Our target is a DUF2442 domain-containing protein from Hyphomicrobiales, or possibly one domain of it. The site we are looking at combines strands, short helical stretches and loops, with charged side chains beside hydrophobic ones. The structures and verdicts that follow all come from computation, and no affinity has been measured.

The target sequence: MGAGSSPRVRGELGKTPLARDPDEDRAVAVTPPVSAVAPWRLVAVEAVGETDLKVRFVDGLEGLVHMRDLIWSAKPGVFGALRDPAVFGRVYLERGAVTWPGEIDLAPNAMHDEIARNGYWTLR

The starting binder, a 66-residue minibinder: SIKEFIKEVANKFLNGEITLDEAFNMIKNASRGLPRGFLEAFIEVADEYQSPEVEELYWKFRRYIQ

Backbone model:
Amino acid sequence: MGAGSSPRVRGELGKTPLARDPDEDRAVAVTPPVSAVAPWRLVAVEAVGETDLKVRFVDGLEGLVHMRDLIWSAKPGVFGALRDPAVFGRVYLERGAVTWPGEIDLAPNAMHDEIARNGYWTLR
Amino acid sequence: SIKEFIKEVANKFLNGEITLDEAFNMIKNASRGLPRGFLEAFIEVADEYQSPEVEELYWKFRRYIQ
């Protein structure tokens, strides 16, 4: 009987549960920050409904981002593509910033400033 | 070159010679007529510098372009 008493690194352990299907489509985990990382870099984002985001920054700040008014405005610019909920739900993090396919992103420093001040950021 | 201009502005900002707003305005004014070229060059500069201050300047410019 193999008495491997180093169960710390049992072969098939390591990481076990990655099976959170509904939430995994919306959120992206990001590695912890290193010393040169700006405090406003994001480490998590999750789509909430069709036009909102829940975010967490490397410094631990969390908040909501409300995009409905921007997305459905008369002149949404690049954000008009997010009117399709399937596109909005493909949000991810790139370079510590909220990003969507199609070169659509949000400035993380402005987001951090607004959430730190108000607890949320409403884009228009 | 666009990239060298952005580096010169970034260095002045990092050295405390100019403020964030001054650095942004210099880049904004130079980018007229060629904003996408400046954006592409700025991404390269930000990647090279790996500096929170230069990232802040970049996102201020990116938000302006967007």
């Amino acid at each position: 009987m193999g008495a491997g008493s180093s169960p710390r690194v049992r072969g098939e352990l390591g990481k076990t549960p990655l099976a959170r299907d509904p939430d995994e489509d919306r959120a992206v985990a990001v590695t912890p920050p290193v010393s040169a990382v700006a405090p406003w870099r994001l480490v998590a984002v999750e789509a909430v409904g069709e036009t909102d985001l829940k975010v967490r920054f490397v410094d631990g700040l969390e908040g909501l981002v409300h995009m409905r008014d921007l997305i459905w405005s008369a002149k949404p610019g690049v954000f008009g593509a997010l009117r399709d909920p399937a596109v909005f739900g493909r949000v991810y993090l790139e370079r510590g910033a909220v990003t969507w396919p199609g070169e659509i992103d949000l400035a993380p420093n402005a987001m951090h400033d607004e959430i730190a001040r108000n607890g949320y950021w409403t884009l228009r | 070159s666009i990239k060298e201009f952005i580096k010169e502005v970034a260095n002045k900002f990092l050295n405390g010679e100019i403020t964030l707003d001054e650095a942004f305005n210099m880049i904004k004014n130079a980018s007229r007529g060629l904003p996408r070229g400046f954006l592409e060059a700025f991404i390269e500069v930000a990647d090279e510098y790996q500096s929170p201050e230069v990232e802040e300047l970049y996102w201020k410019f990116r938000r302006y372009i967007q």

The binder's fourth helix makes most of the initial contacts, while its third reaches the target's E103 and R95. Each mutant is compared with the parent sequence, meaning the best design so far.

We begin with R63->M, which scores above the parent sequence. The arginine, on binder helix 4, has no stable contact, whereas methionine lies against the target's D105 and A107. An uncharged, flexible chain probably suits this patch better, and we keep it.

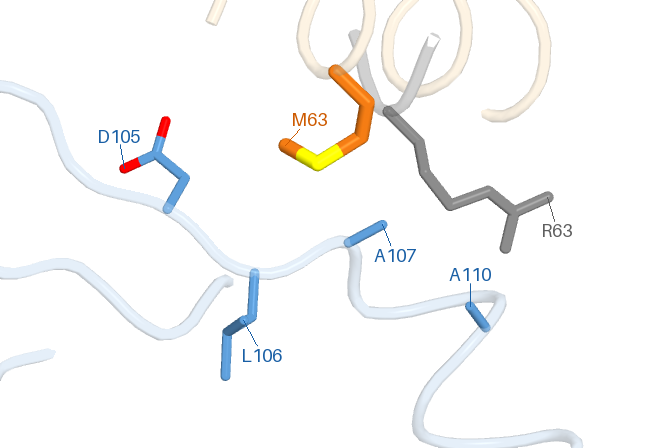
R63->M near the target's D105, L106, A107 and A110, with the old side chain gray, the new one orange and target residues blue. Dashes in these pictures mark polar contacts in a single prediction; the text follows the consensus of the predictions, so the two can differ.

E55->V/M63->Q is predicted to be harmful, and we drop it. On helix 4, it removes both a salt bridge to the target's R41 and the methionine that touches D105 and A107. The mutant cannot be placed reliably, and either swap could be responsible.

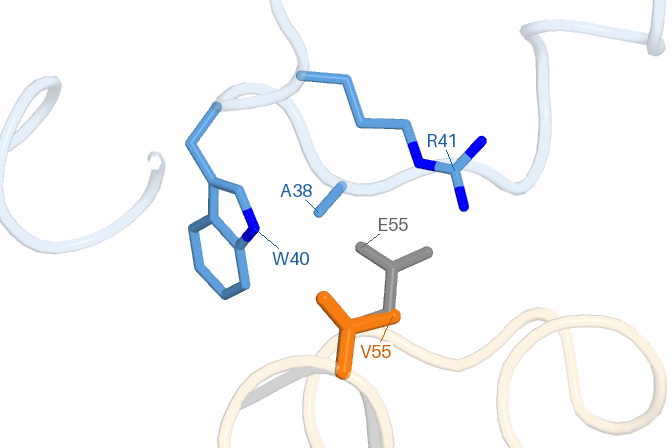
E55->V, laid onto the parent's pose, with the target's A38, W40 and R41.

Y64->S is predicted to be harmless, scoring about level with the parent sequence. Neither side chain at this helix 4 position engages the target steadily, and the tyrosine stays.

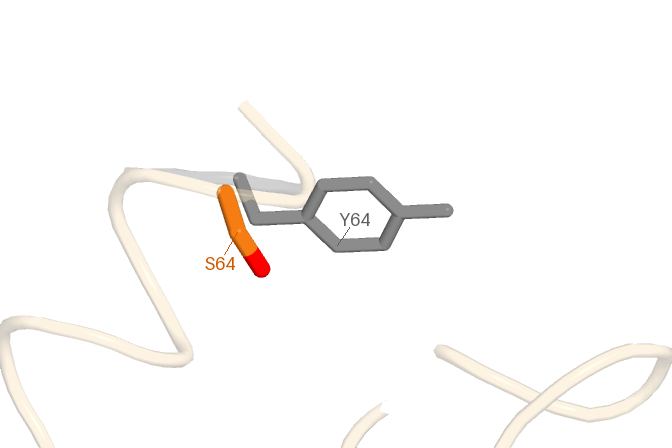
Y64->S, with no target residue close enough to draw.

Next, R62->K scores above the parent sequence and is carried forward. Like arginine, this helix 4 lysine hydrogen-bonds to the target's E103 backbone and pairs with D105. Elsewhere, the target's W40 gains contact with binder E55 and W59 and loses P52. That repacking may explain the gain, since the charge pair is unchanged.

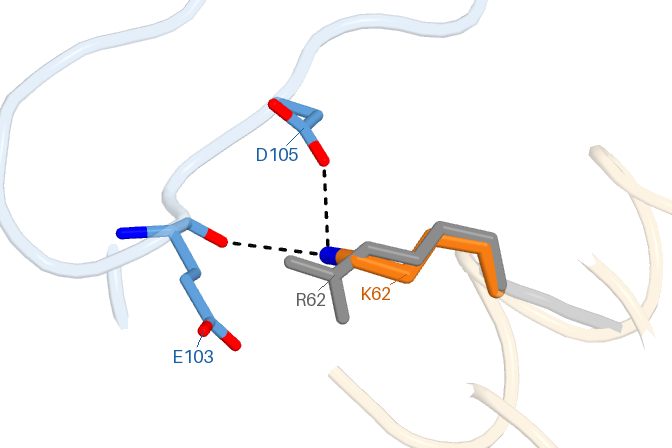
R62->K beside the target's E103 and D105.

S51->D/M63->R falls far below the parent sequence. An acid replaces a binder loop serine that grazes the target's A36, and position 63 gives up its methionine. No dependable pose emerges. Losing the methionine's packing plausibly contributes, though the aspartate may cost something too.

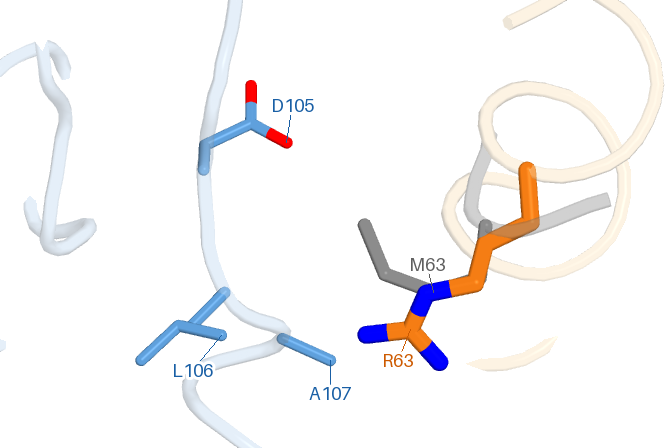
M63->R with the target's D105, L106 and A107.

On its own, E55->V is predicted to be harmful. Valine still rests on the target's W40 but cannot pair with R41. The binder shifts, gaining some contacts and losing others, including P52's with target A38. Hydrophobic contact apparently cannot replace the salt bridge, so glutamate stays.

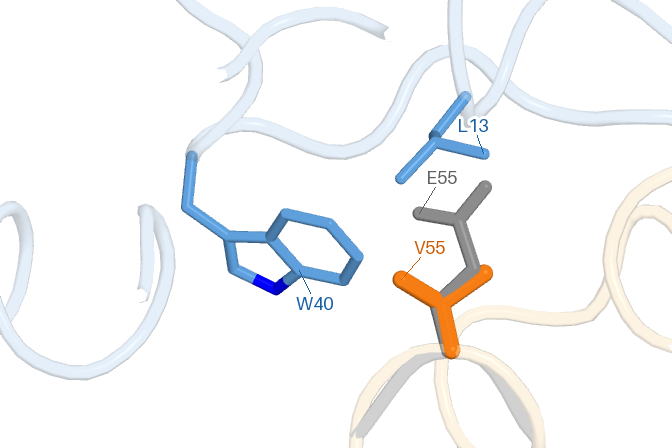
E55->V near the target's L13 and W40.

R36->Y/S51->A scores below the parent sequence and is set aside. Binder helix 3 loses its salt bridge to the target's E103, the loop loses its light touch on target A36, and the pose moves. Neither new residue finds a steady partner. The bridge is the likelier loss, but the swaps are not separated.

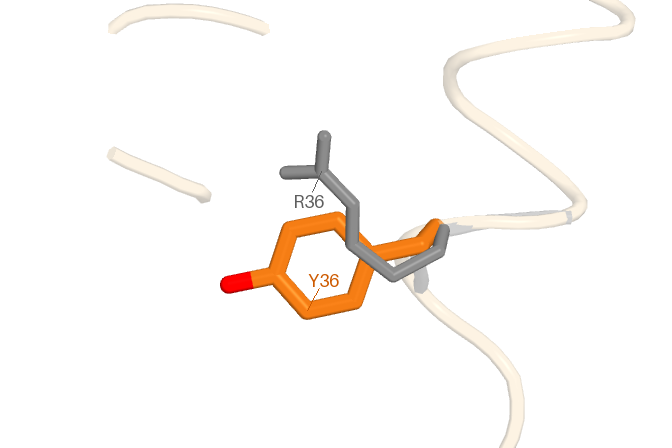
R36->Y, with no target residue within drawing range.

E40->K/P52->I is predicted to be helpful, and both swaps join the parent sequence. On binder helix 3, lysine brushes the target's V28, A29 and V30, where glutamate had no lasting contact. On helix 4, isoleucine meets target V37, whereas proline met A38. A branched hydrophobic chain may suit that loop, but the pose shifts and the credit cannot be divided.

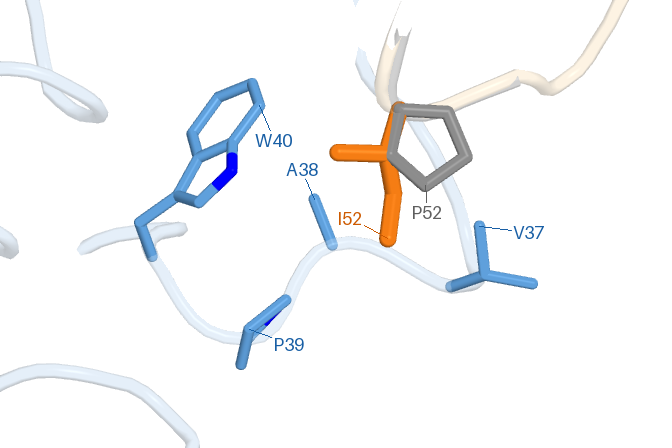
P52->I alongside the target's V37, A38, P39 and W40.

N29->R/A46->V scores above the parent sequence, so we adopt it. Binder position 29, on helix 2, has no steady contact before or after, and position 46, on helix 3, loses its contact with the target's P33. The benefit may be indirect: in the shifted pose, binder E56 hydrogen-bonds to target W40 and touches N109, and W59 reaches L106, although M63 leaves D105.

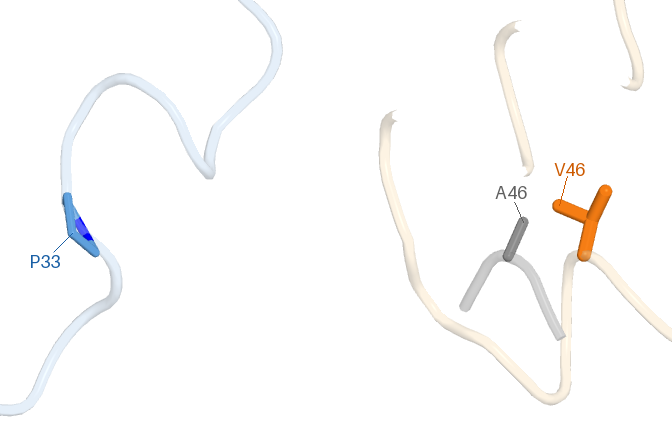
A46->V next to the target's P33.

With E55->K/Q66->G, the mutant lands far below the parent sequence. Lysine brings a positive charge where glutamate paired with the target's R41, and holds no contact. At the binder's tip, glutamine packed against target V78 and F79 and hydrogen-bonded to the V78 and D105 backbones. In a different pose, glycine only skims target W40, P108 and N109. Either loss could matter.

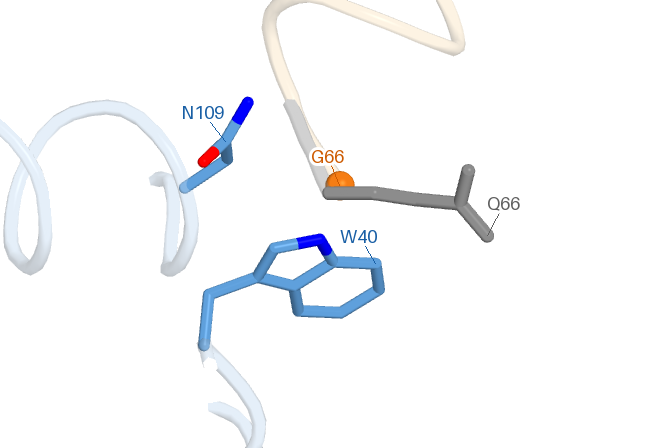
Q66->G with the target's W40 and N109.

F38->Y/M63->R is predicted to be harmful and goes no further. Neither ring at binder position 38, on helix 3, contacts the target steadily. Methionine sat against target L106 and A107, while arginine only grazes A107, A110 and W121. The pose shifts, and the contacts that binder E56 and W59 recently gained disappear. This fits a preference for methionine, though the tyrosine may contribute.

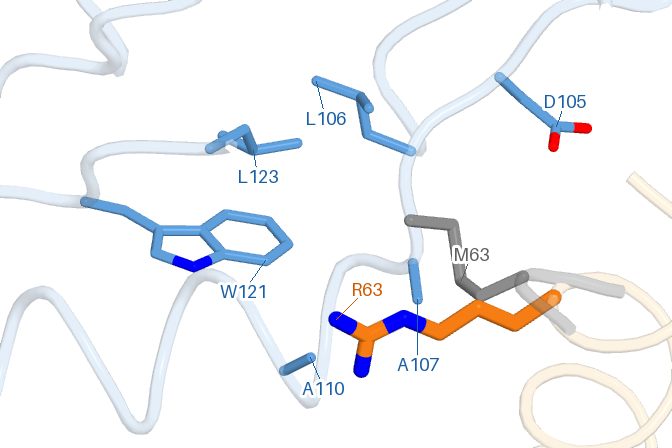
M63->R among the target's D105, L106, A107, A110, W121 and L123.

D47->Y/W59->N scores far below the parent sequence, with no reliable pose. Helix 3 gives up its salt bridge to the target's R95, and helix 4 gives up a tryptophan spanning target A97 and D105 through P108. A small polar asparagine is unlikely to cover that surface, but we cannot apportion the damage.

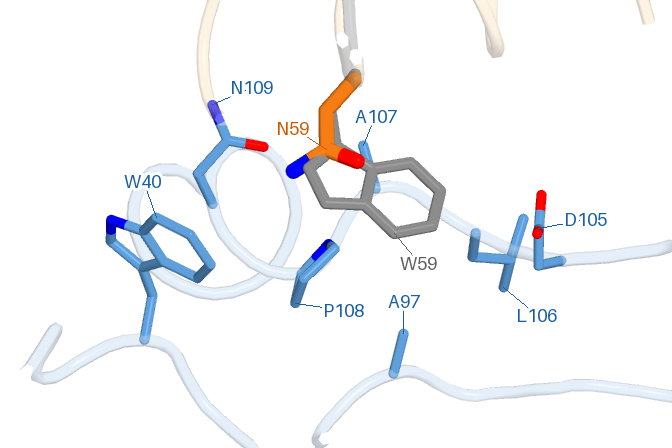
W59->N, laid onto the parent's pose, with the target's W40, A97, D105, L106, A107, P108 and N109.

G37->E scores about the same as the parent sequence. This spot on binder helix 3 has no steady target contact with either residue, so the added charge seems to matter little. We retain glycine.

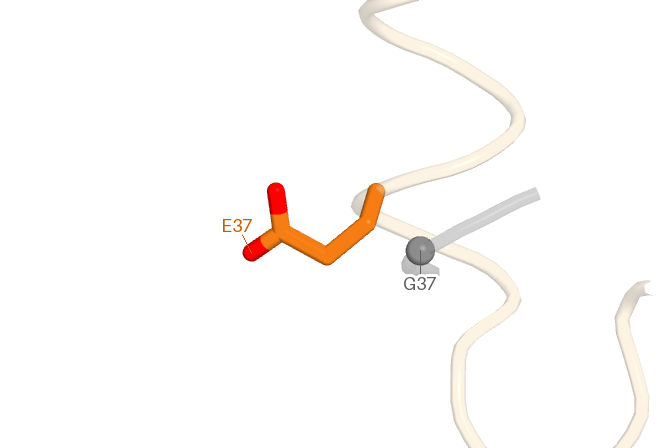
G37->E, with no target residue near enough to show.

R36->Y/Q66->E is predicted to be very harmful. The binder again loses its bridge to the target's E103. At the tip, glutamate keeps the hydrogen bond to the D105 backbone but loses V78 and F79, and puts a negative charge near D105's own. Binder E56 also lets go of target W40 and N109. Repulsion probably adds to the cost of the missing bridge.

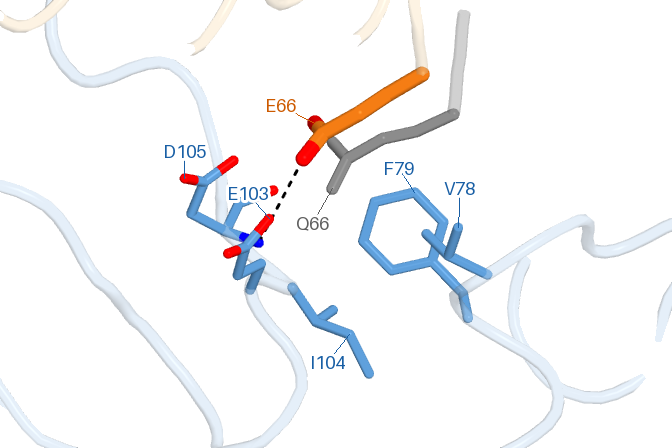
Q66->E near the target's V78, F79, E103, I104 and D105.

E55->D drops far below the parent sequence and yields no trustworthy pose. Aspartate keeps the charge but is one carbon shorter. Taken with the valine result, this suggests that the binder needs both charge and reach to pair with the target's R41 while lying against W40.

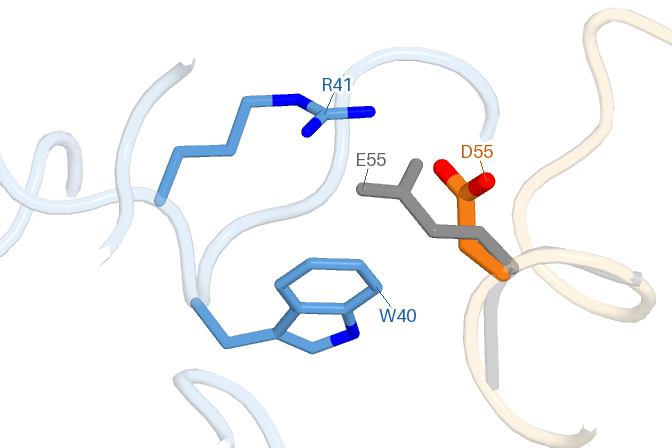
E55->D, laid onto the parent's pose, with the target's W40 and R41.

L39->V/I43->V is predicted to be helpful, and we keep both. These helix 3 side chains each get smaller, and neither had a steady target contact. Binder V39 still has none, while V43 meets the target's M1 in a shifted pose. Trimming may let the helix settle differently, though the contacts explain little.

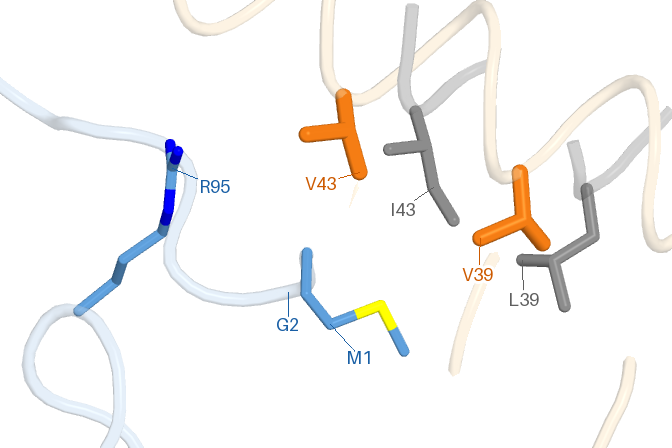
I43->V and L39->V with the target's M1, G2 and R95.

That mutant is the best design overall, scoring far above the start with a confidently predicted interface. It carries N29->R/L39->V/E40->K/I43->V/A46->V/P52->I/R62->K/R63->M.

Its sequence: SIKEFIKEVANKFLNGEITLDEAFNMIKRASRGLPRGFVKAFVEVVDEYQSIEVEELYWKFKMYIQ

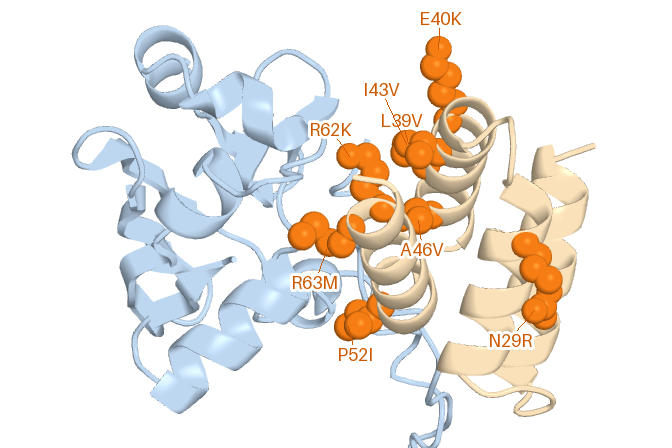
The whole final complex, with the target pale blue, the binder pale orange and side chains that differ from the start as orange spheres.

So what does this target want? The predictions favor a hydrophobic center on binder helix 4, with a large aromatic, W59, across the target's A97 and D105 through P108, and a flexible methionine at 63 against L106 and A107. Around it, they favor matched charges. The clearest cases are binder E55 with target R41 and binder K62 with target D105. The final model also pairs binder R36, D47 and E53 with target E103, R95 and R10, respectively, though none is tested alone.

At the edges, binder I52 rests on target A38, E56 hydrogen-bonds to target W40, and a neutral Q66 ties together the target's V78, F79 and D105. The predictions argue against shortening or neutralizing binder E55 and against arginine at 63. On the evidence of paired swaps, they also discourage glycine or an acid at 66, tyrosine at 36, and giving up W59 together with D47.